Designing a nanobody against a plasmid stabilization protein

The target is a plasmid stabilization protein, or possibly one domain of it, from the Patescibacteria group. The site considered here combines the strand near its N terminus, neighboring strands and adjacent helices.

Target sequence: MYRPTYTRRFEKEIKKFPKKEQVGILEKIESILENPRKFSIKLETTQPTVYRLRAGEYRIFFGLDDREKIMKIAKVERRTTQTYR

Starting nanobody: QVQLQESGGGLVQPGGSLRLSCAASGLTFSNGSMSWYRQAPGKERELVATTVSIGNYTQYADSVKGRFTISRDNAKNTVSLQMNSLKPEDTAVYYCNLVRHVDDVRENYWGQGTQVTVSS

A model of the two together, with the target as the first chain:
């Protein structure tokens, strides 16, 4: 199981959202700590490797350190695309 | 500089309770994972409990689940471990640990430890 860490950027970004949505984002992150790769998409164009997780209208970006079992939560953003709801 | 200082260790009888505290100076716990580890003589250091800077996440070693409670006070910049129903097997040096990221740099801080002894 990975230990989550949150960057300063993520902490600033998440505060911009309503508190109920902040809770949902954190609960989604916490629910995948045993197997983060299973529930996320690997972004192959990045170094170090970045993964993306969807939580409702939000996208969460994170890195993994398998040696130390750390999940680094780097940022969160609201989806701005209006194609589906 | 960044310092983590544990307190609250001591000698207690089996079945007793202790509360450990870890105070941070030179930083805030705003962007990290805070943990208690312990190391008994002749054993490897093991994770006891983890909490995080935001949200309600906690994680416990199976051996302490239901007996120990980790908590955090962001305003006081402390993390605590309430230890109930203590057993001789809980005897160890307990260490406070903080892992955080400043941009892309991981920082890993350890306290010096506090001794917990459970003996009749």

Numbering is sequential along each chain rather than by an antibody scheme. All structures and binding effects below are computed and would need checking by experiment. Each variant is compared with the baseline, the best design so far, and substitutions are always in the nanobody.

The first variant combines V52Y in CDR2 with N97R and V99A in CDR3. The starting design has no reliable placement on the target, so the old residues have no assignable partners. This variant comes out behind in the prediction and is no more clearly placed.

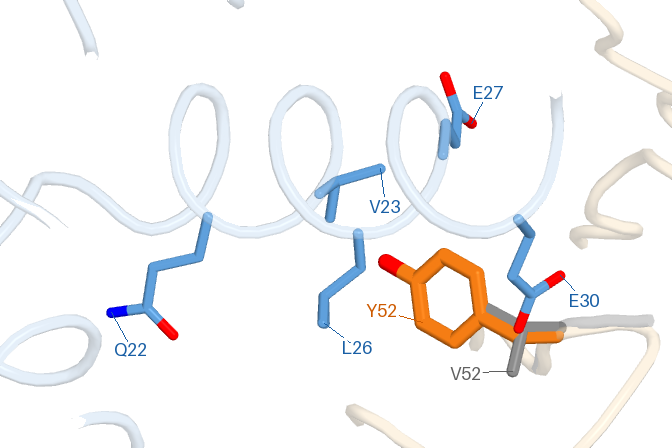
V52Y is shown on superimposed designs near target Leu26 and Glu30, with the old side chain gray, the new one orange and target residues blue. These views use one predicted model apiece and draw its polar contacts as dashes; the text goes by what most predictions agree on, which may be fewer bonds.

Next come S33K and S35T in CDR1 and T50I in CDR2, also without known partners. The set scores below the baseline, and no dependable pose emerges to explain why.

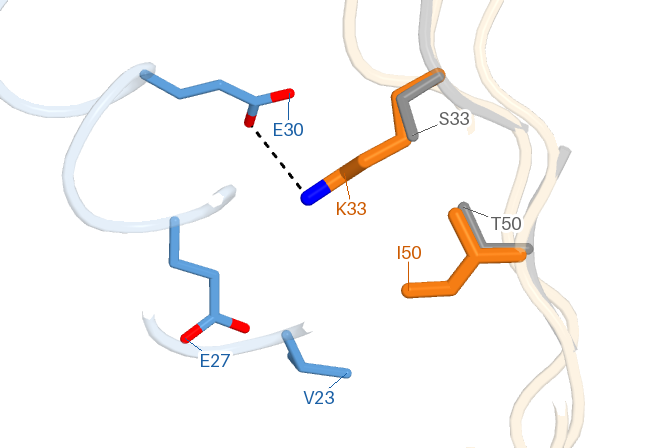
S33K and T50I appear on superimposed designs with target Val23, Glu27 and Glu30.

N31G, Y57F and H101W change one residue in each CDR, again with no contacts to go on. They are predicted to be tolerated, scoring about level, but the docking stays uncertain and the baseline stands.

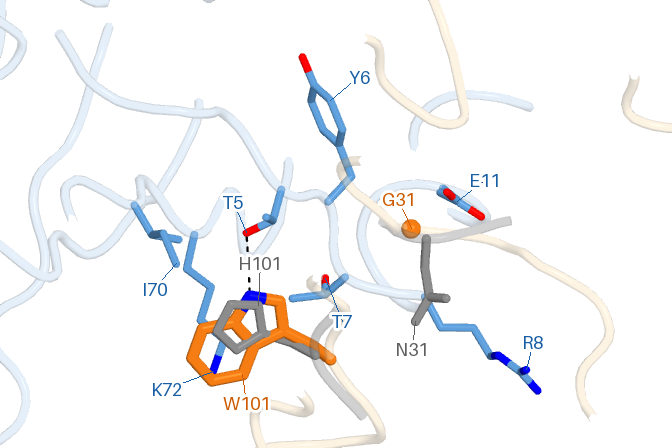
H101W and N31G are shown with target Thr5, Thr7, Arg8, Glu11 and Lys72.

N56D and N97R put charges in place of two asparagines whose partners are unknown. The result is inferior by the score, with the binding mode still unresolved.

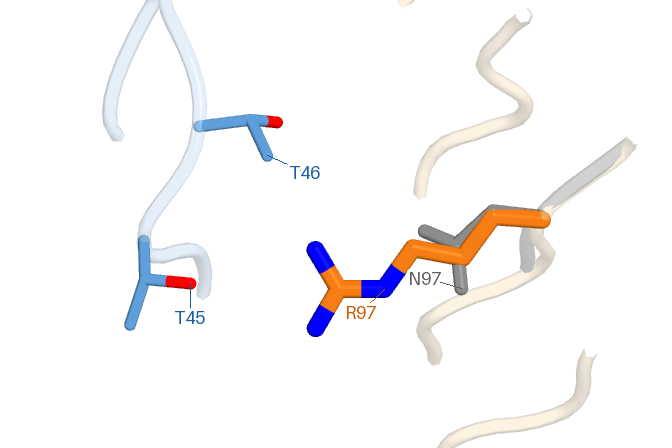
N97R appears on superimposed designs beside target Thr45 and Thr46.

F29S, S33T and H101W are tried on the same unplaced starting design. This variant comes out far ahead in the prediction and becomes the baseline, now with a defined pose. Ser29 hydrogen-bonds to target Arg8, while Thr33 bonds to the backbone of target Pro4 and rests against Thr5. Trp101 hydrogen-bonds to target Thr5 and lies against Thr7 and Lys72. Its broad ring plausibly suits that strand surface, but H101W brought no gain with different companions, so the credit belongs to the combination.

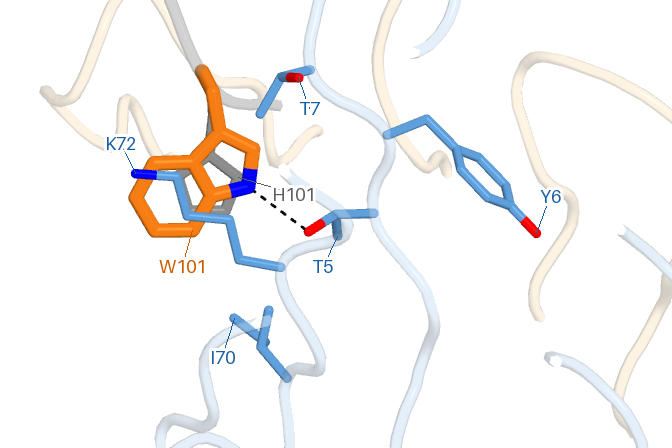
H101W is shown with target Thr5, Tyr6, Thr7, Ile70 and Lys72.

S53F and Y57V alter CDR2, where Ser53 hydrogen-bonds to target Glu11 and Tyr57 covers target Pro4, Glu30 and Leu33. The pair is predicted to be very damaging. Phe53 finds no stable partner, and Val57 no longer reaches Leu33. Losing both a hydroxyl donor and nonpolar coverage probably contributes.

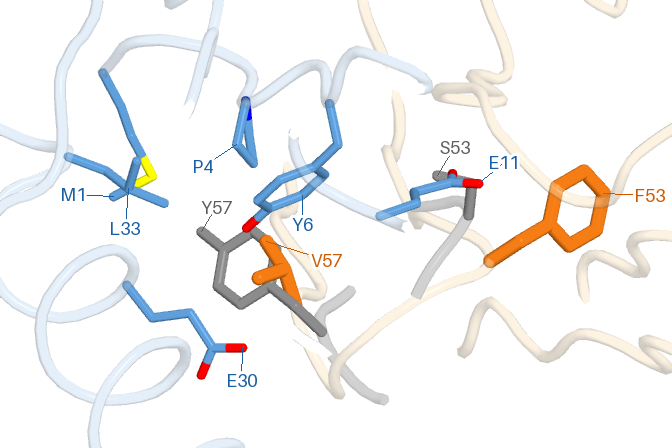
Y57V and S53F are shown with target Pro4, Glu11, Glu30 and Leu33.

Another variant carries N31H, T33H and V52N. Asn31 only grazes target Tyr6, Arg8 and Glu11, Thr33 holds the Pro4 backbone and Thr5, and Val52 sits against Pro4 and Tyr6. It scores far below the baseline, and the pose becomes unreliable. Histidine may crowd the strand, and asparagine may be too polar for the patch valine covers.

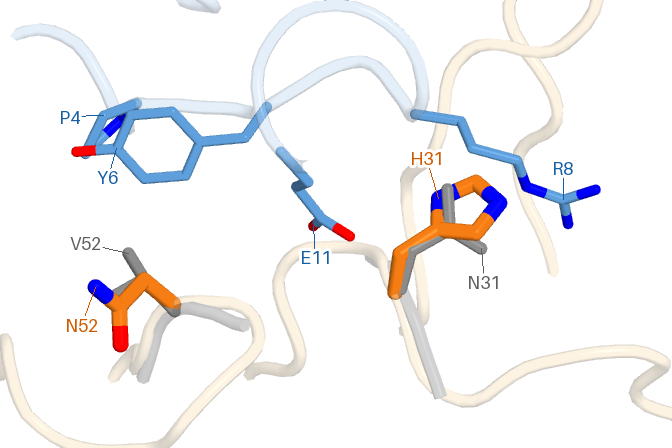
N31H and V52N appear on superimposed designs with target Pro4, Tyr6, Arg8 and Glu11.

N31Y changes that lightly touching asparagine again, while V99H replaces a valine nestled against target Thr5 and Ile70. Together they come out far behind in the prediction, with no trustworthy pose. Either ring could be too bulky.

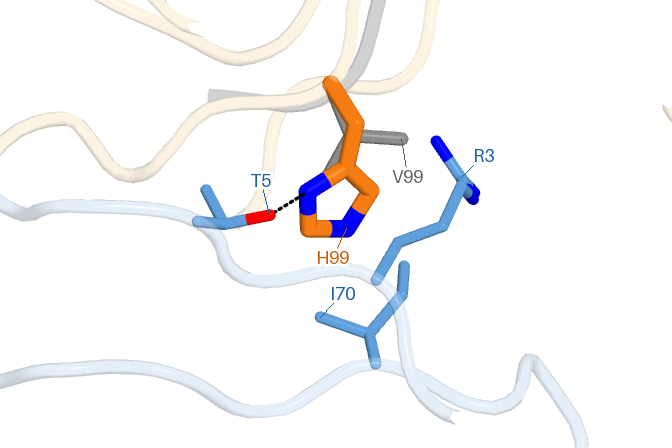
V99H is shown with target Arg3, Thr5 and Ile70.

N31K is then joined by S35N and I54A. Ser35 hydrogen-bonds to target Arg3, and Ile54 contacts target Tyr6, Phe10, Glu11 and Leu26. The variant is greatly inferior by the score and loses its defined placement. Alanine probably leaves that largely hydrophobic patch underfilled, though the other substitutions may matter too.

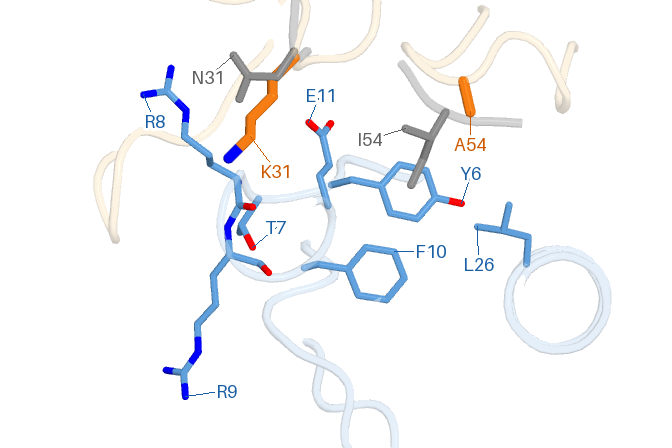
I54A and N31K appear on superimposed designs with target Tyr6, Arg8, Phe10, Glu11 and Leu26.

S29Y, S35R and G55D replace the serines bonded to target Arg8 and Arg3, plus a glycine that brushes target Leu26. The prediction puts this set far behind, again without a dependable pose. One likely problem is that Arg35 would bring positive charge up to the target's Arg3.

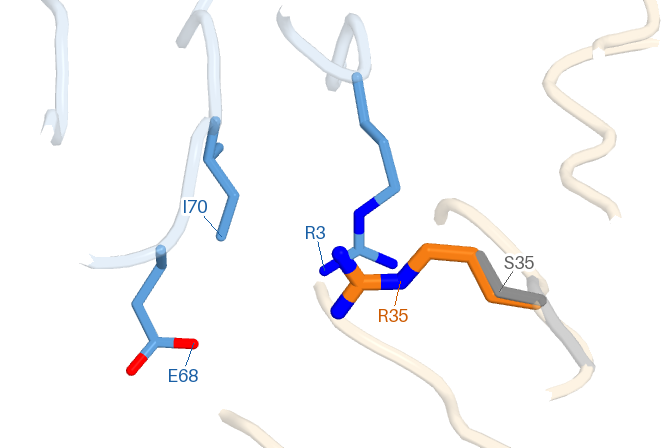
S35R appears on superimposed designs with target Arg3, Glu68 and Ile70.

T50Q and Q59V act near the target's N terminus, where Thr50 leans on its Arg3 and Gln59 touches its Met1 and bonds to its Tyr2 backbone. This pair scores below the baseline. The nanobody docks differently, with Gln50 on target Val23 and Val59 on target Lys19 and Gln22. Valine's side chain cannot hydrogen-bond, which may help explain the move.

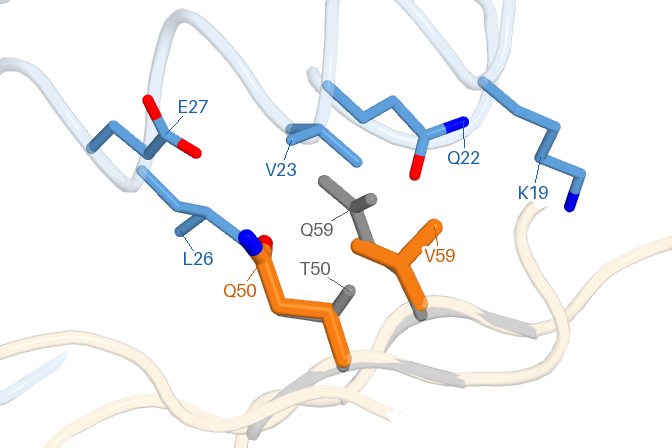
Q59V and T50Q appear on superimposed designs with target Lys19, Gln22 and Val23.

G55R enlarges the glycine beside target Leu26, and Y57F removes the hydroxyl from the ring on target Pro4, Glu30 and Leu33. The combination is predicted to be strongly damaging. Yet Arg55 contacts Leu26 and forms salt bridges with target Glu27 and Glu30, and Phe57 keeps the tyrosine's partners. Nanobody Val52 does lose Pro4, hinting at a shifted loop, but the contacts explain little of so large a drop.

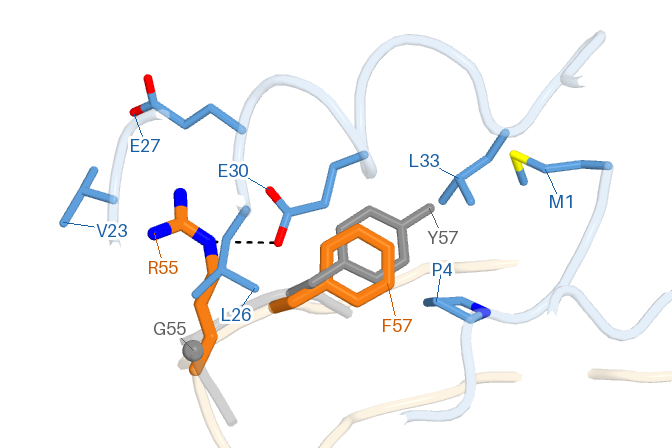
Y57F and G55R are shown with target Pro4, Leu26, Glu27, Glu30 and Leu33.

S30E changes a serine with no consistent partner, and Y57K replaces that same tyrosine. This variant scores above the baseline and takes its place. Glu30 in the nanobody also lacks a steady partner, while Lys57 gives up target Pro4 but keeps target Glu30 and Leu33. Nanobody Asn31 gains a hydrogen bond to target Glu11, and Ser29 loses its bond to Arg8. Lysine may suit the acidic neighborhood, although no salt bridge is seen from it.

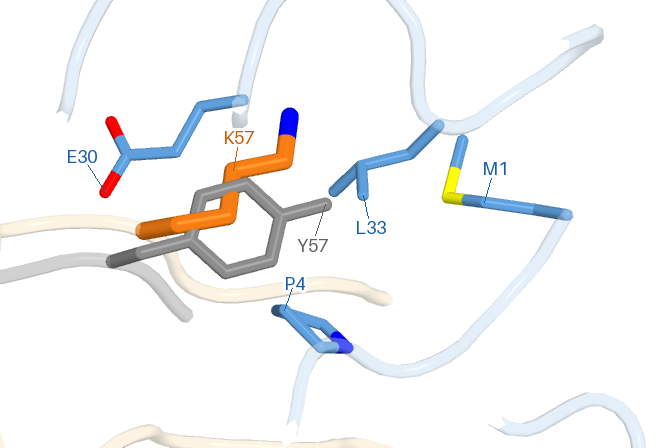
Y57K is shown with target Met1, Pro4, Glu30 and Leu33.

I54Y and D103N follow, with Ile54 now resting on target Tyr6, Phe10 and Leu26 and Asp103 making no lasting contact. They come out behind in the prediction. Tyr54 keeps Tyr6 and Leu26, trades Phe10 for target Glu11, Ile14 and Lys15, and hydrogen-bonds to target Gln22. Asn103 stays unengaged, and Lys57 slips off target Leu33. That slip or the lost charge might offset the wider contact.

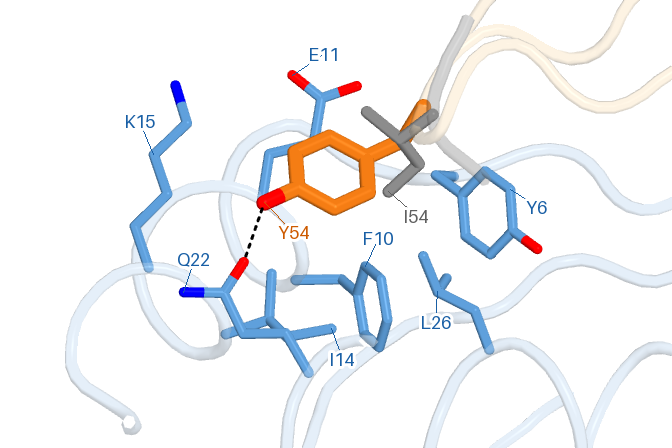
I54Y is shown with target Tyr6, Phe10, Ile14, Lys15, Gln22 and Leu26.

S35Q, W101S and D104Y replace the serine bonded to target Arg3, the tryptophan on target Thr5, Thr7 and Lys72, and an aspartate salt-bridged to that lysine. The variant scores far below the baseline and cannot be placed reliably. Removing both ring and charge probably undermines CDR3's hold on the strands.

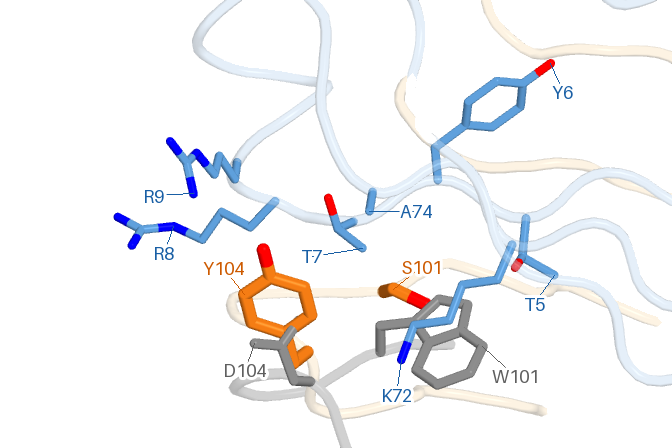
W101S and D104Y are shown with target Thr5, Thr7 and Lys72.

I54Y returns with K57Y and R106M. In the baseline, Ile54 touches target Tyr6, Phe10 and Leu26, Lys57 touches target Glu30 and Leu33, and Arg106 pairs with target Asp65 and rests on Ile70. The set is predicted to be advantageous and is carried forward. Tyr54 makes the same contacts as in its earlier appearance, and Tyr57 regains target Pro4. Met106 only skims target Asp65, Glu68 and Ile70, and Asn31 loses its bond to Glu11. The two tyrosines may work well together, but no substitution is isolated.

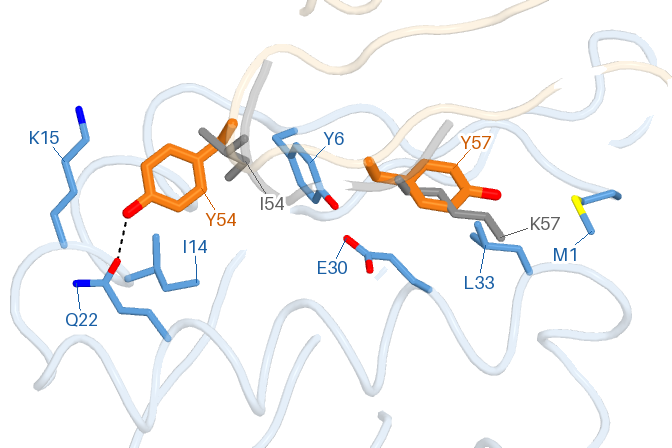
I54Y and K57Y are shown with target Tyr6, Ile14, Gln22, Glu30 and Leu33.

This is the best design overall, scoring far above the start with a confidently predicted interface. It carries F29S, S30E, S33T, I54Y, H101W and R106M.

Final nanobody: QVQLQESGGGLVQPGGSLRLSCAASGLTSENGTMSWYRQAPGKERELVATTVSYGNYTQYADSVKGRFTISRDNAKNTVSLQMNSLKPEDTAVYYCNLVRWVDDVMENYWGQGTQVTVSS

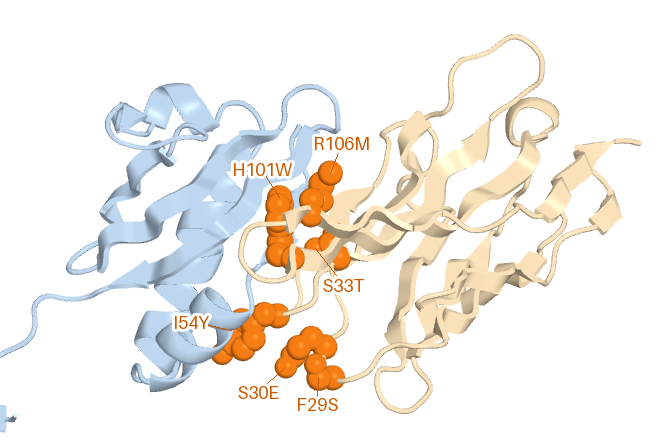
The final complex shows the target in pale blue, the nanobody in pale orange and side chains that differ from the start as orange spheres.

The predictions favor a binder that follows the target's N-terminal strand with mostly compact side chains. Nanobody Ser35, Tyr37 and Asn97 hydrogen-bond to target Arg3, with Leu47 and Thr50 packed around it. Thr33 and Gln59 bond to the target backbone, and Val52 and Val99 supply small nonpolar surfaces.

On either side, the favored design uses aromatic rings backed by polar contacts. Tyr54 spans the target's Tyr6, Ile14 and Leu26, and Tyr57 covers its Pro4 and Leu33, although lysine also serves at 57. Ser53 and Ser29 offer hydroxyls to target Glu11 and Arg8, while Trp101 and the acidic Asp104 meet target Lys72.

With the caveat that substitutions were tested in groups, the predictions argue against larger residues at 31, 35 or 99, charges at 55, small residues at 54, 57 or 101, and losing hydrogen bonding at 53 or 59. Added salt bridges do not guarantee better predicted binding, and nanobody Glu30 remains close to the like-charged target Glu11, so it is not a feature to copy uncritically.